# Editing a minibinder against a Glomeromycetes zinc-binding domain-containing protein

Target, possibly one domain of the full protein: MEDYNDIDTKALAYAQRREGRCLGKVSPNTYLWSCKKGHQWEAPYKNMKQNYRWCNICPNVPERTCRYIFEDLLHKKFPLRKPKFLEGLHLDGYNEELGLAFEYSSNQHYQIVPFFHPQGQMNLDAQIWRDWEKKALCYREGVILITIPYCVVDLETFIRSALYAFSYLPIST

Starting binder, 83 residues: NLYSEGMTPAIRKQFNILYDLLFDFVVNNPDATPEDIDAFMNDPDVQAVLKALDELVETDEEREAVEEIVRRQQLAFKQLVAQ

Predicted complex (target, then binder):
């Protein structure tokens, strides 16, 4: 049997890991994908896996991509959580066993974005204060918080380097 | 099988702070080079973290582990700015 069975198995597994479905081939190199909300798109498996792509209609694409990469690399779940020690603030992904969390830091944390900051500098200042408070609470609790800057081009390479830097991964070869 | 099992909570806190200092530097300096990261290690806030780490280590083995993690954090951000 040629490579077709191998690729179909990998495509089904990838969709399952993304909590969606692979509905089958629509051409020799292209599959029909569906997220859990029912959004559908056609794409090659290679493009989906190599670029950690999934539904681009569902919200928070960068955050969801980061979560998938953390979970793929560490074989642990990183659900969105509001731990008691954060006093109402959340973490984009948190694994209690590892004492490890991540946060995707979007542009709105560093400059005025009118949708999020209708009162300009006042709203941005309040957000910076909350971000600082979150960091301080993680420091006190001994939880490692990896913030991923919005300027990162290659999320996998950055996340691997950060996990290496905190000794959650060995040196990549 | 994670390496960090030997780190005390106090040491882990300092590495968290060091990471955040490097993160803030990179975000606020989008044109930074790897050489700028090396120079930033001399910043007083970074040096305060390094001194705190030095005071927290008790053995030569702990000191070597701490120094390796500092090098790894520095390298991670040098790689980020070089992309």
């Amino acid at each position: 049997m040629e490579d077709y069975n191998d690729i179909d198995t990998k495509a089904l597994a990838y969709a399952q890991r993304r909590e969606g479905r692979c509905l089958g081939k629509v051409s020799p190199n292209t599959y029909l994908w569906s997220c859990k909300k029912g959004h559908q798109w056609e794409a090659p498996y290679k493009n989906m896996k190599q670029n950690y792509r999934w539904c681009n209609i569902c919200p928070n694409v960068p955050e969801r991509t980061c979560r998938y990469i953390f979970e793929d690399l560490l074989h642990k779940k990183f659900p969105l959580r509001k731990p008691k020690f954060l006093e109402g603030l959340h973490l984009d992904g948190y694994n209690e066993e590892l004492g490890l969390a991540f946060e995707y830091s979007s542009n709105q944390h560093y400059q005025i974005v009118p949708f999020f900051h209708p009162q300009g500098q006042m709203n941005l200042d309040a957000q910076i204060w909350r971000d600082w408070e979150k960091k301080a609470l993680c420091y006190r609790e001994g939880v490692i918080l990896i913030t991923i800057p919005y300027c990162v081009v290659d999320l996998e390479t950055f996340i691997r380097s950060a996990l290496y830097a905190f000794s959650y991964l060995p040196i990549s070869t | 099988n994670l390496y960090s099992e030997g780190m005390t909570p106090a040491i882990r806190k300092q590495f968290n702070i060091l990471y955040d200092l490097l993160f803030d530097f990179v975000v606020n300096n989008p044109d930074a080079t790897p050489e700028d990261i090396d120079a930033f290690m001399n910043d007083p806030d970074v040096q305060a973290v390094l001194k705190a780490l030095d005071e927290l280590v008790e053995t030569d083995e702990e000191r070597e582990a701490v120094e390796e993690i500092v090098r790894r954090q520095q390298l991670a951000f040098k790689q980020l700015v070089a992309q």

The target site includes a strand running from Ile144 to Pro149, helical residues Lys135 and Tyr139, a helix bearing Phe158 through Phe166, and nearby loops. The binder starts with helix 1 against the strand and Tyr139, and helix 4 against Phe158, Ser161, Tyr164 and Ala165. Throughout, residues numbered above 83 are the target's and the rest are the binder's. All structures and effects on binding are computed, not measured, and may be mistaken.

Step 1. Changing asparagine 16 to glutamine improves predicted binding. In helix 1, Asn16 touches the target's Tyr139 and Ile144 and hydrogen-bonds to the Val143 backbone. Gln16 keeps Tyr139 but rests against Leu145 and bonds to its backbone instead. The extra methylene probably lets the amide reach a better partner on the strand. This design becomes the baseline.

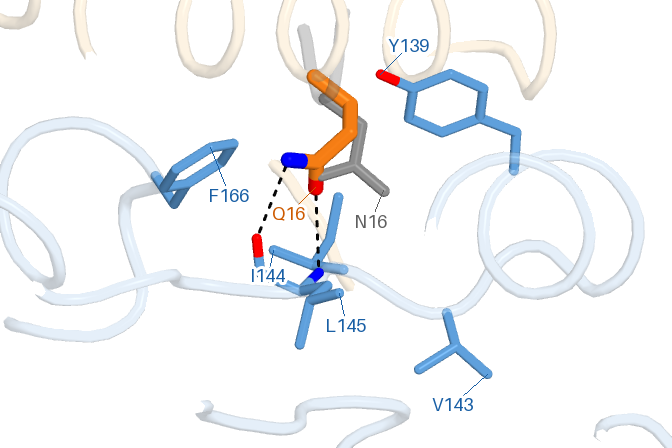
Asparagine 16 (gray) to glutamine (orange), with target residues including Tyr139, Val143 and Leu145 in blue. In every panel, a dashed line is a polar contact in that particular model; a bond that most other predictions lack is treated as absent in the text.

Step 2. With asparagine 1 to glycine and leucine 75 to glutamate, predicted binding is essentially unchanged. Neither position, in the N-terminal loop and helix 4 respectively, holds a lasting target contact before or after, which fits the result. The baseline stays.

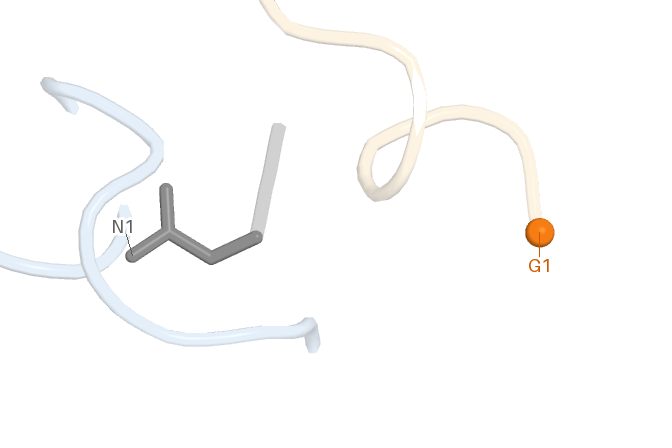
Asparagine 1 to glycine, with the old binder overlaid on the new pose and no target residue near enough to draw.

Step 3. Leucine 2 to phenylalanine, aspartate 20 to glutamate and glutamine 73 to arginine make the design far less likely to bind, by the model. Leu2 and Gln73 only graze the target, whereas Asp20 in helix 1 lies against Lys135 and hydrogen-bonds to Tyr139. That makes position 20 the leading suspect, but the edited binder cannot be placed reliably, so its contacts are unknown. The edits are dropped.

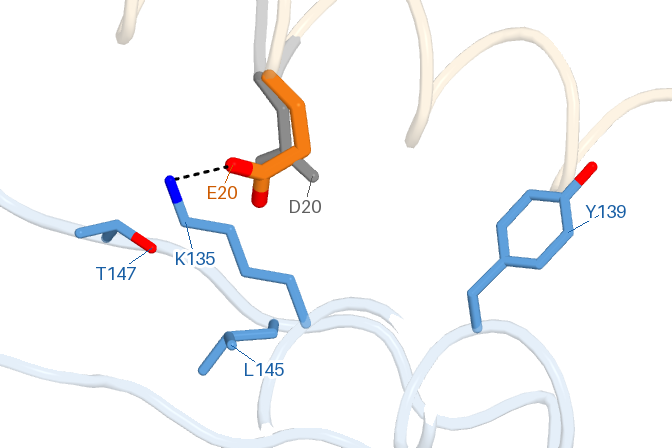
Aspartate 20 to glutamate, with the target's Lys135, Tyr139, Leu145 and Thr147.

Step 4. After leucine 2 to threonine and glutamate 68 to phenylalanine, predicted affinity falls. Position 2 loses its faint contact with the target's Ser167. Phe68 in helix 4 reaches Tyr164 and Ile171, where glutamate had no regular partner, but Val27 leaves Tyr150 and Arg72 leaves Ala165. Those losses may outweigh the new aromatic packing. Neither edit is kept.

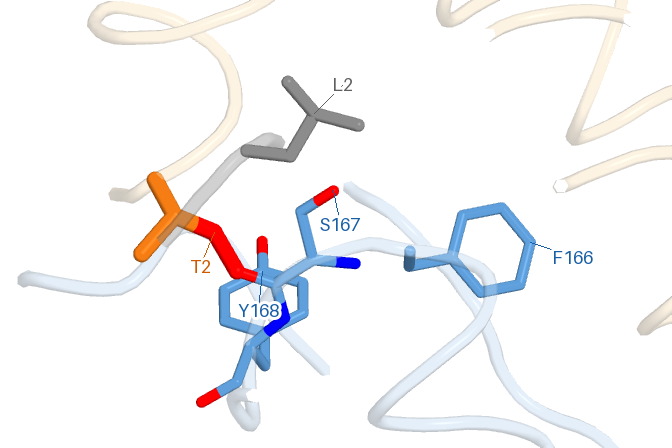
Leucine 2 to threonine near the target's Phe166, Ser167 and Tyr168, with the old binder overlaid on the new pose.

Step 5. Tyrosine 3 to arginine, glutamate 5 to methionine and glutamine 79 to phenylalanine raise predicted affinity. Position 79 in helix 4 trades a hydrogen bond to the target's Ser161 for packing against Thr157. Position 3 gives up Ser167, and position 5 remains unengaged. The binder shifts, pairing Asn1 with Ser167 backbone to backbone and moving Tyr19 from the strand to Ala162 and Ala165. No edit can be credited alone, and all three enter the baseline.

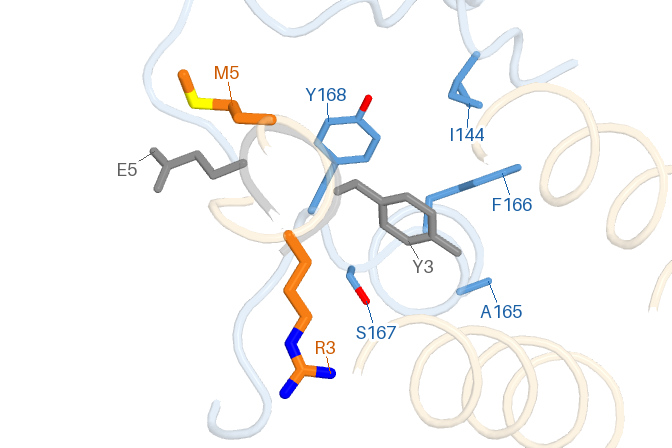
Tyrosine 3 to arginine and glutamate 5 to methionine, with the target's Ile144, Phe166, Ser167 and Tyr168.

Step 6. Aspartate 20 to valine with arginine 72 to tyrosine sharply reduces predicted binding. In the baseline, Asp20 forms a salt bridge with the target's Lys135 and a hydrogen bond to Tyr139, neither of which a valine side chain can make. Arg72 in helix 4 meets Tyr164, Ala165 and the Leu169 backbone. No dependable arrangement emerges for the variant, and either edit could be responsible. Both are discarded.

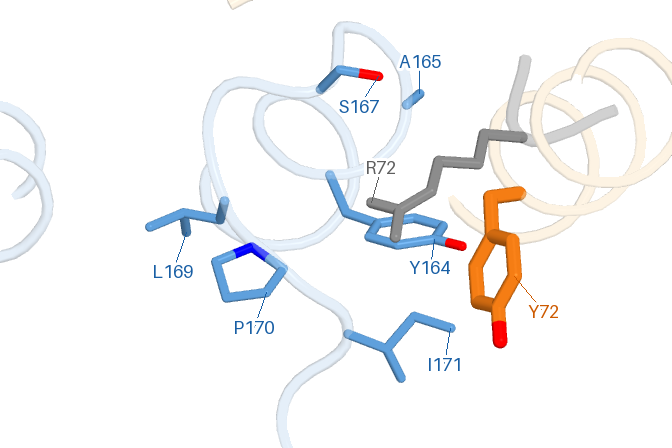
Arginine 72 to tyrosine, with the target's Tyr164, Ala165 and Leu169.

Step 7. Glutamine 16 to arginine and isoleucine 69 to leucine leave predicted affinity about level. Arg16 loses the target's Ile144 but keeps Tyr139 and the Leu145 backbone bond, suggesting that another long hydrogen-bond donor can serve here. In helix 4, Leu69 only brushes Ser167, where isoleucine sat more firmly. The baseline is retained.

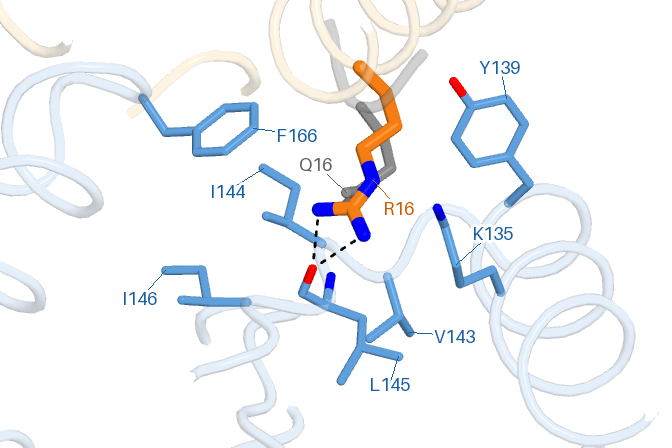
Glutamine 16 to arginine, with the target's Tyr139, Ile144 and Leu145.

Step 8. The edits are lysine 13 to methionine, phenylalanine 15 to asparagine and arginine 72 to isoleucine, and predicted binding hardly moves. Met13 still leans on the target's Tyr139, so the positive charge seems dispensable. Asn15 keeps Phe166 and adds a bond to the Ala165 backbone. In a shifted pose, Ile72 meets Ser161 and Tyr164 but lacks arginine's bond to Leu169. Gains and losses may cancel, and nothing is carried forward.

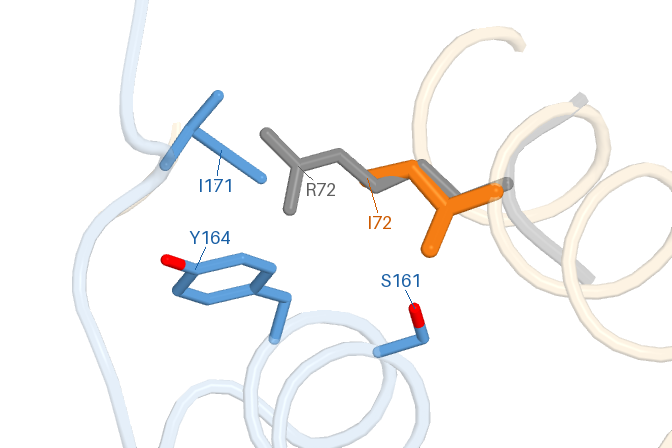
Arginine 72 to isoleucine near the target's Ser161, Tyr164 and Ile171, with the old binder overlaid on the new pose.

Step 9. With isoleucine 11 to leucine and phenylalanine 23 to leucine, the design is expected to be a stronger binder. Position 11 has no persistent target contact either way. Leu23 in helix 1 keeps phenylalanine's target partners, Tyr110, Pro149 and Phe158, and adds Thr147, while Ile17 and Leu21 now reach Phe116. The smaller side chain may seat the helix better on this largely hydrophobic patch, although an indirect effect of Leu11 is possible. Both edits join the baseline.

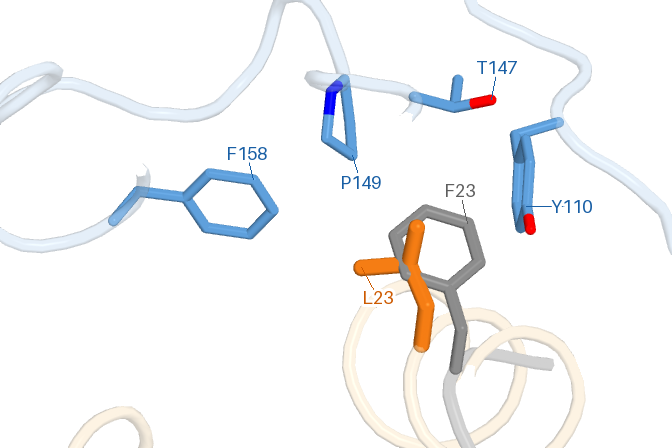
Phenylalanine 23 to leucine, with the target's Tyr110, Thr147, Pro149 and Phe158.

Step 10. Isoleucine 69 to tyrosine reduces predicted binding. The ring turns a glancing contact with the target's Ser167 into a firm one, but Arg72 loses Ala165, Leu2 loses Ile144, and Arg12 loses its bond to the Gly142 backbone. Extra bulk here may unsettle the wider interface. Ile69 stays.

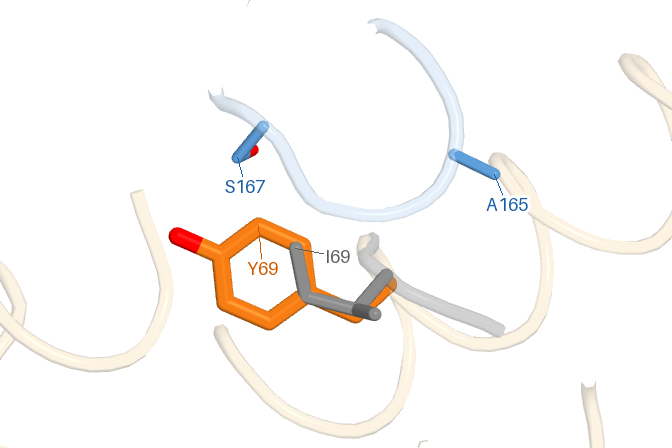
Isoleucine 69 to tyrosine, with the target's Ala165 and Ser167.

Step 11. After isoleucine 17 to leucine, aspartate 20 to glutamate and phenylalanine 79 to valine, predicted affinity falls steeply. Leu17 keeps its aromatic partners and adds the target's Phe115. Glu20 preserves the Lys135 salt bridge but loses the Tyr139 hydrogen bond, and the shorter Val79 no longer reaches Thr157. Charge alone may be insufficient at position 20, though lost packing at 79 could contribute. The baseline stands.

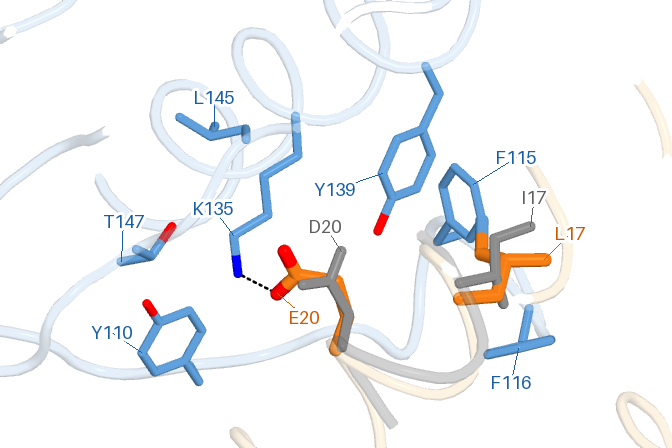
Aspartate 20 to glutamate and isoleucine 17 to leucine, with the target's Phe115, Phe116, Lys135 and Tyr139.

Step 12. Leucine 75 to phenylalanine makes little difference to predicted binding. The ring settles against the target's Tyr164, which leucine only skimmed, and Asp24 gains contact with Tyr110. The contacts do not explain why this extra packing brings no benefit. The edit is not adopted.

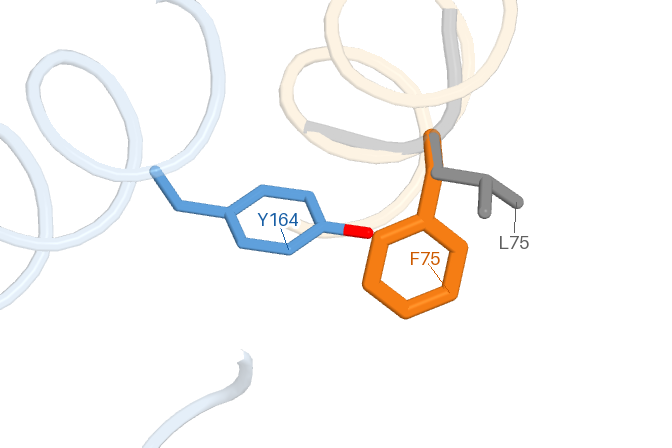
Leucine 75 to phenylalanine beside the target's Tyr164.

Step 13. Arginine 3 to valine, methionine 5 to asparagine and leucine 21 to asparagine leave predicted binding much the same. Val3 retains the target's Leu98 but lacks the Glu96 backbone bond that Arg3 makes in the baseline. Position 5 loses a faint Ser167 contact, positions 17 and 21 release Phe116, and the Asp20 salt bridge disappears. These interactions therefore seem not to be decisive. The baseline does not change.

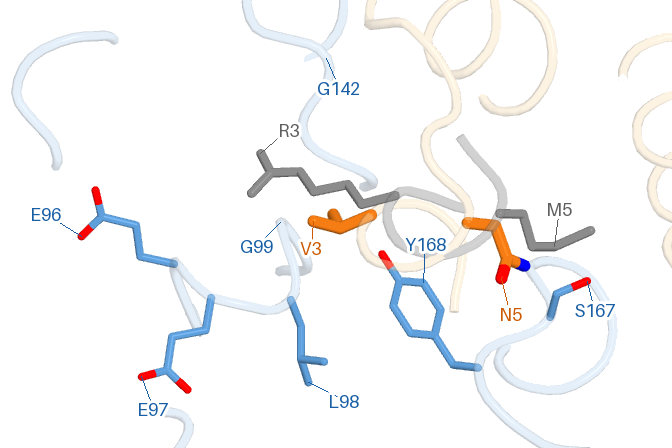
Arginine 3 to valine and methionine 5 to asparagine, with the target's Glu96, Leu98 and Ser167.

Step 14. With lysine 13 to glycine, leucine 23 to tyrosine and glutamine 73 to tyrosine, a much weaker binder is expected. Gly13 nearly loses the target's Tyr139 and may destabilize helix 1. Tyr23 adds a hydrogen bond to Tyr110 but leaves Phe158, while Tyr73 adds Phe166. The binder repositions, and Asn1 and Leu2 lose contacts, possibly to accommodate the larger rings. All three edits are rejected.

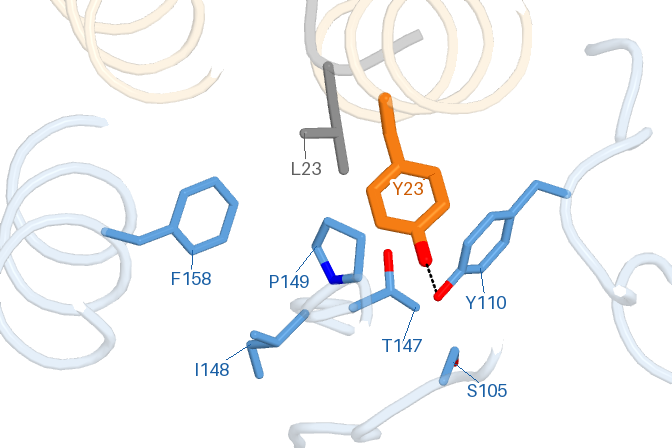
Leucine 23 to tyrosine, with the target's Tyr110, Thr147, Ile148, Pro149 and Phe158.

Step 15. Asparagine 1 to histidine, arginine 3 to lysine and leucine 23 to tyrosine greatly reduce predicted binding. His1 lacks the backbone pairing with the target's Ser167, and Lys3 holds neither Glu96 nor Leu98. Tyr23 again loses Phe158 in a displaced pose, and Gln16 leaves Tyr139. The repeated pattern suggests that tyrosine is too large or polar at position 23, although it is never tested alone. The edits are dropped.

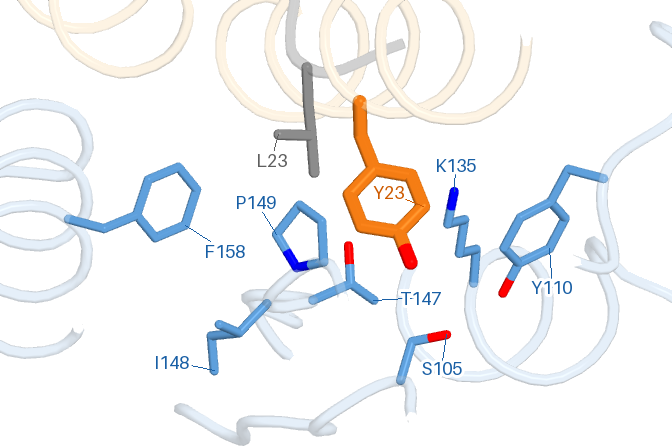
Leucine 23 to tyrosine, with the target's Tyr110, Lys135, Thr147, Pro149 and Phe158.

The best design is the baseline from step 9, carrying Arg3, Met5, Leu11, Gln16, Leu23 and Phe79. Its predicted binding is far better than that of the starting design, and its interface is modelled with confidence.

Final binder: NLRSMGMTPALRKQFQILYDLLLDFVVNNPDATPEDIDAFMNDPDVQAVLKALDELVETDEEREAVEEIVRRQQLAFKFLVAQ

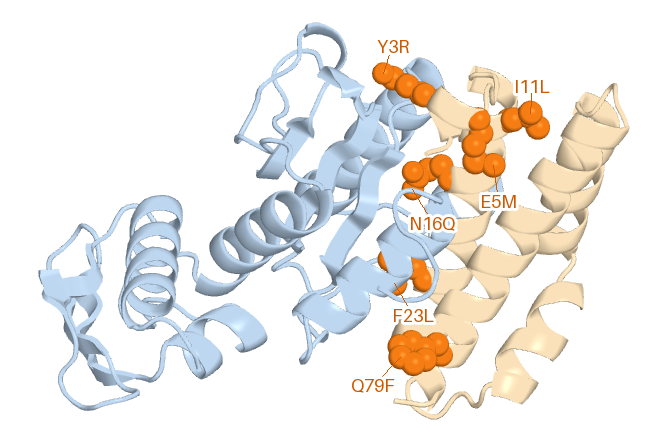
The final complex, with the target pale blue, the binder pale orange and side chains that differ from the start as orange spheres.

The predictions favor an interface built around binder helix 1. Position 16 suits a long hydrogen-bond donor that reaches the target's Leu145 backbone: glutamine gives the only gain traced to a single edit, and arginine appears tolerated. Position 20 favors aspartate facing Lys135 and Tyr139. Position 23 favors a moderately sized hydrophobic side chain, such as leucine, among Tyr110, Thr147, Pro149 and Phe158. In support, the binder's Tyr19, Arg72, Phe79 and Leu80 cover the target helix from Thr157 to Phe166, while Asn1 and Leu2 hold the N-terminal loop against Ser167 and Ile144.

The predictions argue against tyrosine at binder position 69. They also disfavor glutamate or valine at 20 and tyrosine at 23, although that evidence comes from combined edits. Added aromatic contact is not enough in itself: designs with new rings at 68, 69 or 75 gain local packing without any rise in predicted affinity.